# Editing an antibody Fv against a DUF397 domain-containing protein

The target is a DUF397 domain-containing protein from Actinomycetes.

Target sequence: MDQAPNGIPAGQLPSTVVWQKSRRSNPSGNCVEMAALPDGAIAVRNSRDPQGPALVYTMDEIIAFVEGARDGDFDNLIG

Starting Fv, numbered sequentially along each chain: VH: EVQLVESGGGLVQPGGSLRLSCAASGFDSNNVFMNWVRQAPGKGLEWVGFIRSKPNGGTTEYSTSVKGRFTISRDNSKNTLYLQMNSLRAEDTAVYYCARFSFSPALSFWGQGTLVTVSS VL: DIQMTQSPSSLSASVGDRVTITCRASSSVNDLHWYQQKPGKAPKLLIYDASKLESGVPSRFSGSGSGTDYTLTISSLQPEDFATYYCQQVENAIITFGQGTKLEIK

Predicted complex (target, then binder):
């Protein structure tokens, strides 16, 4: 079974999914948005380009990213 | 390996109730949209409804032919999808399939079906 | 609801023939998929998003179309292609199937 292609235009993803952003993000935009696709993969897009390319990850990859971020694995990129 | 196994079909009188189950394995059904599709003997496929994944709110959508009479739910602890059918009618006689959406969304995995017969 | 009408309702063809099945939507759709169902079996996804071949499906199957008019083509019919074929759309969270096309092998 094929996954959504990485880089798929987010405008081509189903309208039935819900895009979400962190409560830490400014409500007026300019944020990382993520959506759970109907097959369980996770799509990530830039809110400034909501019809543009989305990166697609497995659930396991996103779990590792979220847990790693919580552990500080990317802190050097924001300091 | 992804597997879907329906159960709970049988003979029921008009006006009766029946609950179907769909046991999922090889994936976490909470993270996936899940569907019921039915097929009356000798007839075509008819979508019954779906339940959204938990990240998408877990909400349900139904065809007009069953809305108000059927309820789709899932049991997180058992990785199992349910179809509660109430006020059954003769036209509800069918093989009932559970099916999983792909991203696009197409029905990429199907169970083998369970037969429901509504007859006096 | 969008209605999906398939043509023909049934047909007979010989091994090696090219077969075309059409699906017409009552209004424009964006998500059109094709399924094969053999007697006594669950449906199997063949084509998604009008033209994309599902993994494991032979290349003799192809799909085309947009808007309201879609086709499924089998370029060289094989004995195992005896089945009923369905189109399916999703619009506004409502799923509709065509009534089916029964393909019989002579």

Nothing here was measured in a laboratory: all structures and effects on binding are computed predictions.

## VL Val90Tyr

The starting Fv has no reliable pose, so VL Val90, in CDR-L3, has no contacts to assign. Would the Val90Tyr variant bind better or worse?

Better, the prediction says, and it becomes the parent sequence for further edits. Tyr90 packs against the target's Thr16. Its ring probably reaches a surface that the short valine cannot.

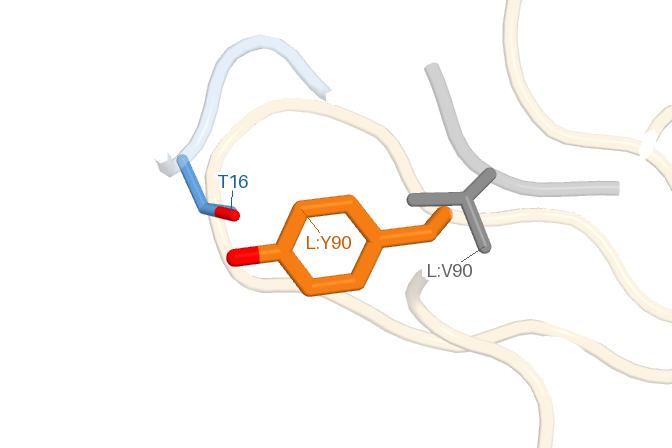
VL Val90Tyr beside the target's Thr16, with the old side chain gray, the new one orange and the target blue. Only one of the repeated predictions is pictured each time, with dashes for its possible hydrogen bonds; only those that persist from model to model count as bonds in the text.

## VH Phe101Val

VH Phe101, in CDR-H3, rests on the target's Pro38. Does Phe101Val enhance binding?

No, predicted binding falls, and the edit is dropped. The variant has no dependable pose. Aromatic rings stack well on proline, and valine probably offers too little surface in exchange.

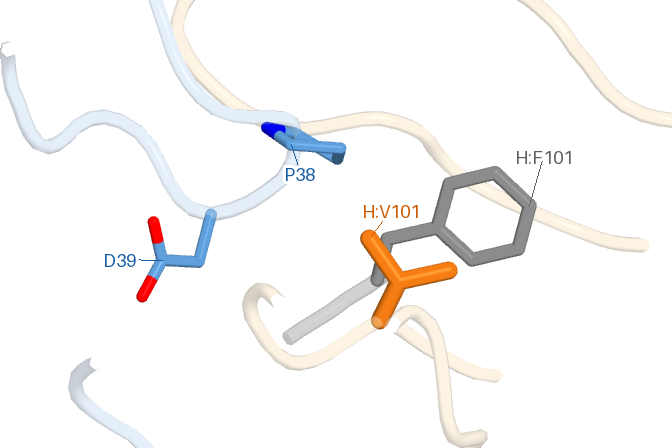
VH Phe101Val with the target's Pro38 and Asp39.

## VH Ser102Glu

VH Ser102, in CDR-H3, only grazes the target's Pro38 and Asp39. Could Ser102Glu weaken the interaction?

Yes, it is predicted to weaken it greatly, and the parent sequence stands. No convincing pose emerges. A longer, negatively charged side chain may crowd this spot and repel the target's Asp39.

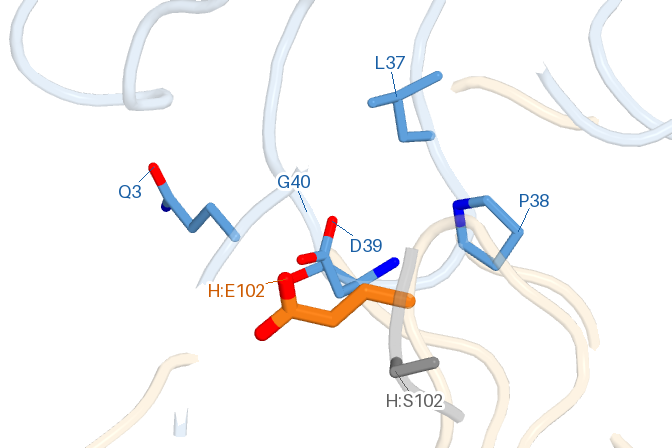
VH Ser102Glu laid onto the parent's pose, near the target's Gln3 and Leu37 to Gly40.

## VH Arg100Ser

VH Arg100, in CDR-H3, makes only glancing contact with the target's Asp39. What's the likely effect of Arg100Ser?

A large loss in predicted binding, so arginine stays. The variant cannot be placed with confidence. So faint a contact hardly explains this, though arginine may offset the target's negative charge or support the loop's shape.

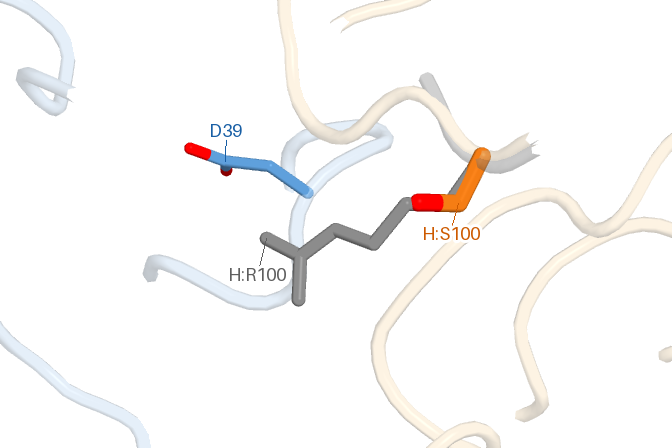
VH Arg100Ser laid onto the parent's pose, near the target's Asp39.

## VH Phe33Trp

VH Phe33, in CDR-H1, packs on the target's Pro38 and shares a backbone hydrogen bond with it. How does Phe33Trp rate as a modification?

Beneficial, by prediction, and it joins the parent sequence. Trp33 keeps both interactions and also reaches the target's Thr16. The wider ring's coverage apparently outweighs the loss of VH Pro55's packing and VH Asn56's hydrogen bond, both at the target's Ala36.

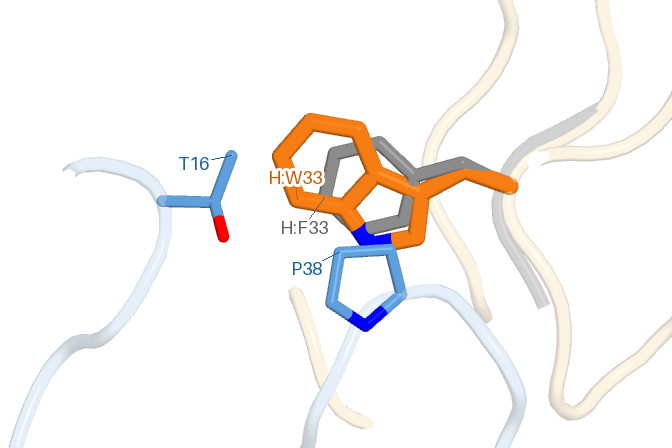
VH Phe33Trp with the target's Thr16 and Pro38.

## VH Ser102Ala

VH Ser102 now forms a backbone-to-backbone hydrogen bond with the target's Asp39. What does Ser102Ala do to affinity?

It leaves predicted affinity about the same, and serine is retained. Ala102 merely brushes the target's Met1, Pro38 and Asp39, and VL Glu54 loses its hydrogen bond to the target's Met1. Set beside the glutamate variant, this suggests that being small and uncharged matters more than having a hydroxyl.

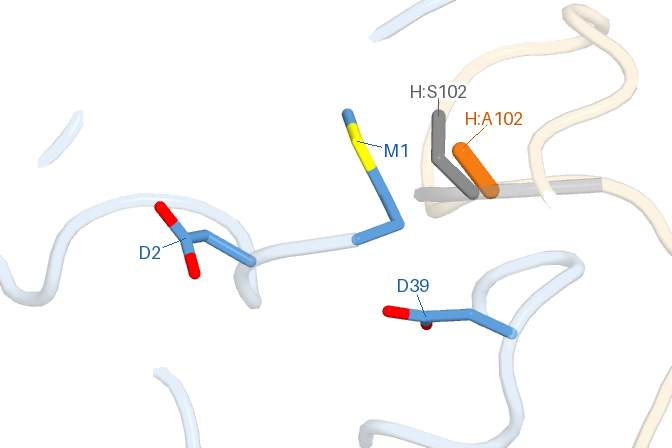
VH Ser102Ala with the target's Met1, Asp2 and Asp39.

## VH Phe109Pro

VH Phe109, in CDR-H3, has no lasting contact with the target. Would Phe109Pro bind better or worse than the parent sequence?

Neither: predicted binding is similar, and the edit is not kept. Proline also stays off the target. Elsewhere, VH Asn56 and Ser102 gain hydrogen bonds to the target's Ala36 and Asp2 respectively, and VH Phe103 packs on its Asp39, without evident benefit.

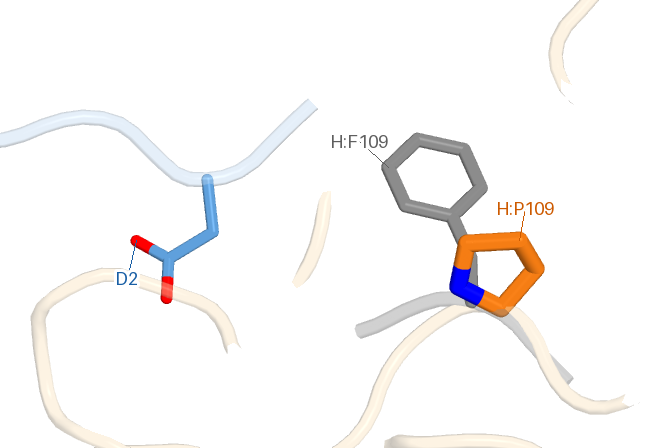
VH Phe109Pro with the target's Asp2.

## VH Phe103Met

VH Phe103, in CDR-H3, lies against the target's Gln3, Ala4 and Leu37. Does Phe103Met enhance binding?

No, it reduces modelled binding and is set aside. Met103 keeps those neighbors and adds the target's Pro14, while VH Asn56 gains a hydrogen bond to the target's Ala36. The contacts alone don't explain the loss, but a flexible chain may fill this site less snugly than a flat ring.

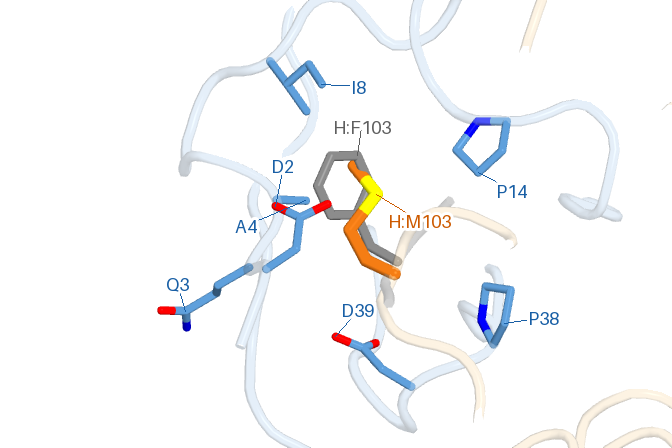
VH Phe103Met among target residues including Gln3, Ala4 and Pro14.

## VH Phe103Trp

VH Phe103 again starts against the target's Gln3, Ala4 and Leu37. Could Phe103Trp weaken the interaction?

Unlikely; it is predicted to strengthen it, and the edit enters the parent sequence. Trp103 extends the packing to the target's Met1, Ile8, Leu13 and Pro14, and hydrogen bonds to the backbone of its Asp2. The indole seems to suit a broad, largely nonpolar site, supplying both surface and an NH donor.

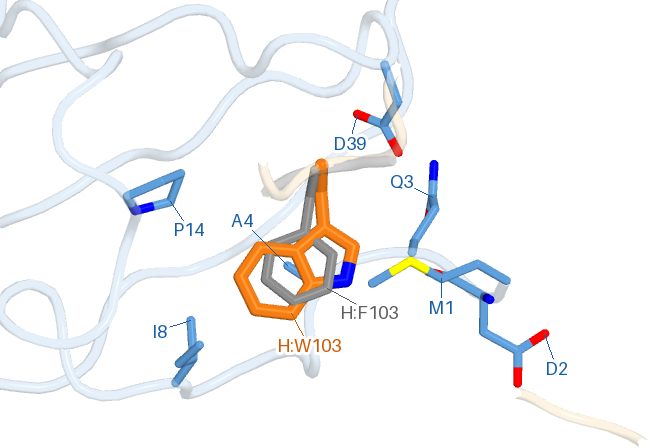
VH Phe103Trp among target residues including Met1, Asp2, Ile8 and Pro14.

## VH Trp103Tyr

VH Trp103 spans the target's N-terminal residues, Pro14 and Leu37. What's the likely effect of Trp103Tyr?

A loss in predicted binding, so tryptophan stays. Tyr103 packs only on the target's Gln3, Ala4 and Leu37, and the hydrogen bond is gone. VH Ser102 stops packing on the target's Met1, and VL Glu54 sits near the like-charged target Asp2. A single ring probably cannot span the site.

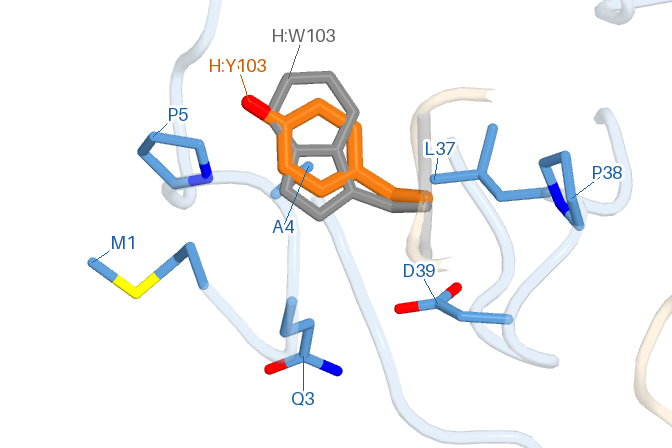
VH Trp103Tyr among target residues including Gln3, Ala4 and Leu37.

## VH Pro55Ala

VH Pro55, in CDR-H2, skims the target's Ala36 and Met59. How does Pro55Ala rate?

Neutral in the prediction, and the parent sequence is unchanged. Ala55 just brushes the target's Ala36. This peripheral position seems to contribute little with either residue.

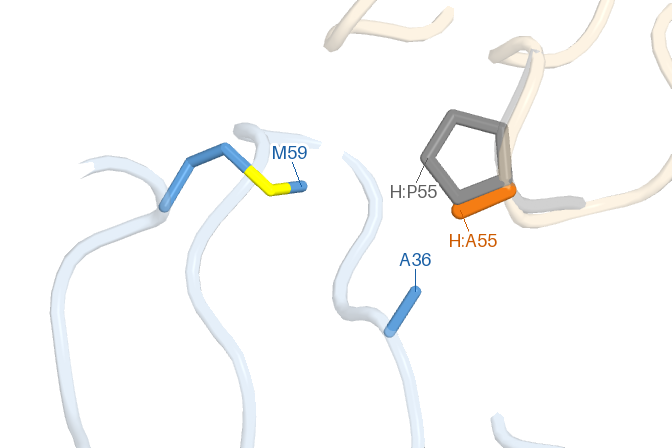
VH Pro55Ala with the target's Ala36 and Met59.

## VL Glu54Val

VL Glu54, in CDR-L2, packs on the target's Met1 and hydrogen bonds to its backbone. What does Glu54Val do to affinity?

Predicted affinity hardly moves, and glutamate is kept. Val54 only grazes the target's Met1, and VH Ser102 loses its backbone bond to the target's Asp39. Chain ends are often mobile, which may make a bond to the target's first residue worth little.

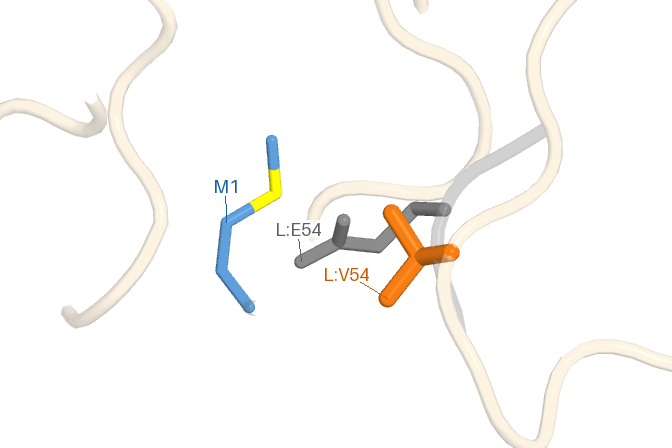
VL Glu54Val with the target's Met1.

## VL Tyr90Arg

VL Tyr90 sits against the target's Thr16. Would the Tyr90Arg variant bind better or worse?

Worse than the parent sequence, by prediction, so it is dropped. Arg90 makes only light contact with the target's Ser15 and Thr16. CDR-H3 contacts shift too: VH Phe101 and Ser102 lose their hold, while VH Trp103 and Pro105 gain packing on the target's Asp39 and Pro38 respectively. This uncharged patch seems to prefer a ring to a flexible, charged chain.

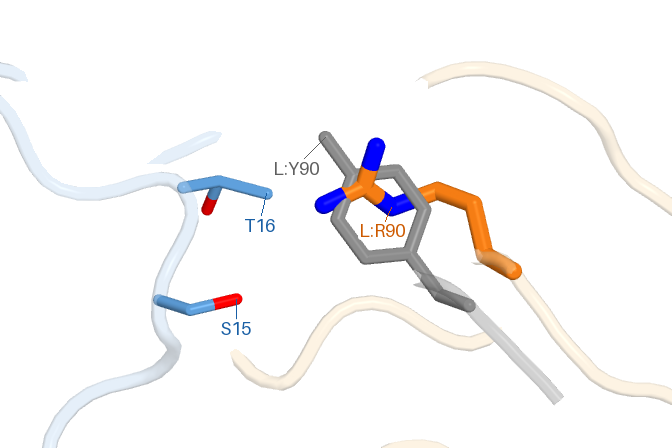
VL Tyr90Arg with the target's Ser15 and Thr16.

## VH Asn31Tyr

VH Asn31, in CDR-H1, packs on the target's Met59 and forms a backbone-to-backbone hydrogen bond with its Gly40. Does Asn31Tyr enhance binding?

No, predicted binding is essentially unaltered, and asparagine remains. Tyr31 makes the same contacts. A backbone bond needs no particular side chain, which probably explains the tolerance.

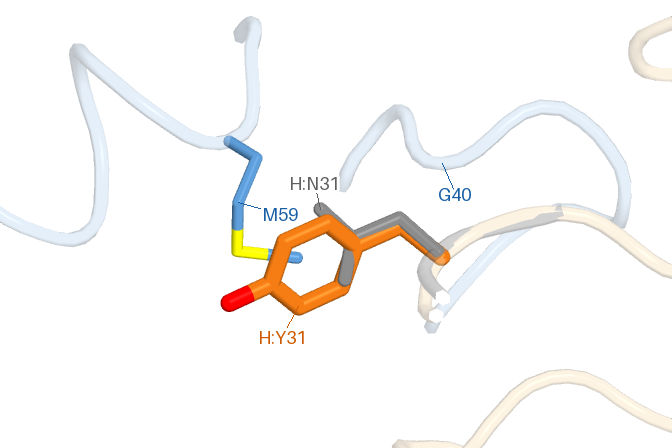
VH Asn31Tyr with the target's Gly40 and Met59.

## VH Ser104Gly

VH Ser104, in CDR-H3, lightly touches the target's Met1 and Pro14. Could Ser104Gly weaken the interaction?

Yes, it is predicted to, and serine stays. Gly104 grazes only the target's Pro14. VH Ser102 loses its bond to the target's Asp39, while VH Asn56 and Trp103 gain contacts with the target's Ala36 and Pro5 respectively. These shifts don't clearly explain the loss; glycine may loosen the loop that presents Trp103.

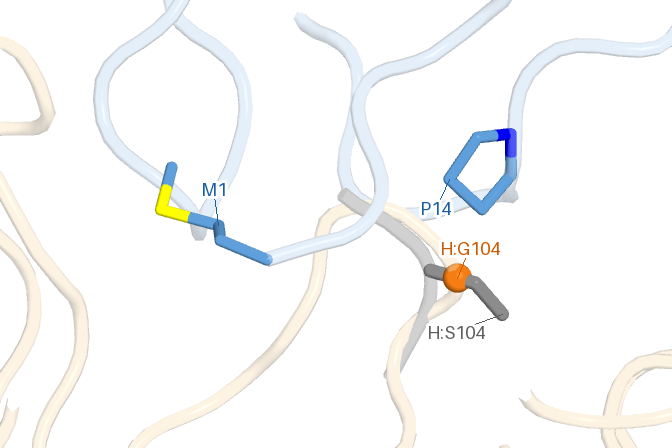
VH Ser104Gly with the target's Met1 and Pro14.

## VH Trp103Leu

VH Trp103 covers the target's Met1, Gln3, Ala4, Ile8, Leu13, Pro14 and Leu37, and bonds to its Asp2 backbone. What's the likely effect of Trp103Leu?

A steep drop in predicted binding, so it is not adopted. Leu103 packs on the target's Asp2, but loses that hydrogen bond and the target's Met1, Ile8 and Leu13. VH Phe101 and Ser102 lose their earlier contacts, and new ones from VH Asn56 and Ser102 do not compensate. Hydrophobicity alone appears insufficient without a broad, flat ring.

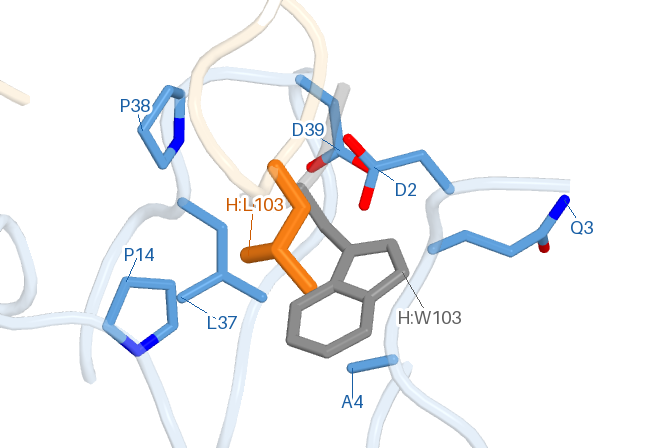
VH Trp103Leu among target residues including Asp2, Pro14 and Leu37.

## The resulting design

The best design carries VL Val90Tyr, VH Phe33Trp and VH Phe103Trp. It is predicted to bind far better than the starting Fv, with a confidently modelled interface.

Final sequence: VH: EVQLVESGGGLVQPGGSLRLSCAASGFDSNNVWMNWVRQAPGKGLEWVGFIRSKPNGGTTEYSTSVKGRFTISRDNSKNTLYLQMNSLRAEDTAVYYCARFSWSPALSFWGQGTLVTVSS VL: DIQMTQSPSSLSASVGDRVTITCRASSSVNDLHWYQQKPGKAPKLLIYDASKLESGVPSRFSGSGSGTDYTLTISSLQPEDFATYYCQQYENAIITFGQGTKLEIK

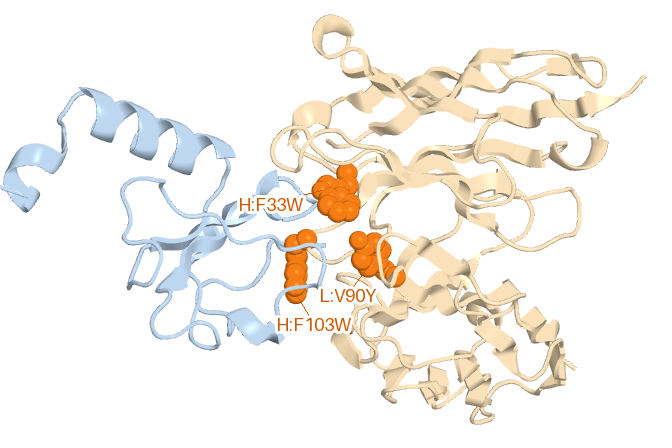
The whole final complex, with the target pale blue, the binder pale orange and the changed side chains as orange spheres.

## What this target wants from a binder

The predictions favor aromatic side chains at the core of the interface. Tryptophan suits VH 103, between the target's N-terminal stretch, Pro14 and Leu37. VH Trp33 bridges the target's Thr16 and Pro38, with VL Tyr90 on the former and VH Phe101 on the latter.

They also favor keeping VH Arg100 near the target's Asp39, a small, uncharged residue at VH 102, and serine at VH 104. Backbone hydrogen bonds run along the target's Pro38 to Gly40, while VH 31, 55 and 109 and VL 54 tolerate the edits tried.

On these predictions, a binder should avoid smaller or nonaromatic replacements at VH 101 and 103, serine at VH 100, glutamate at VH 102, glycine at VH 104 and arginine at VL 90.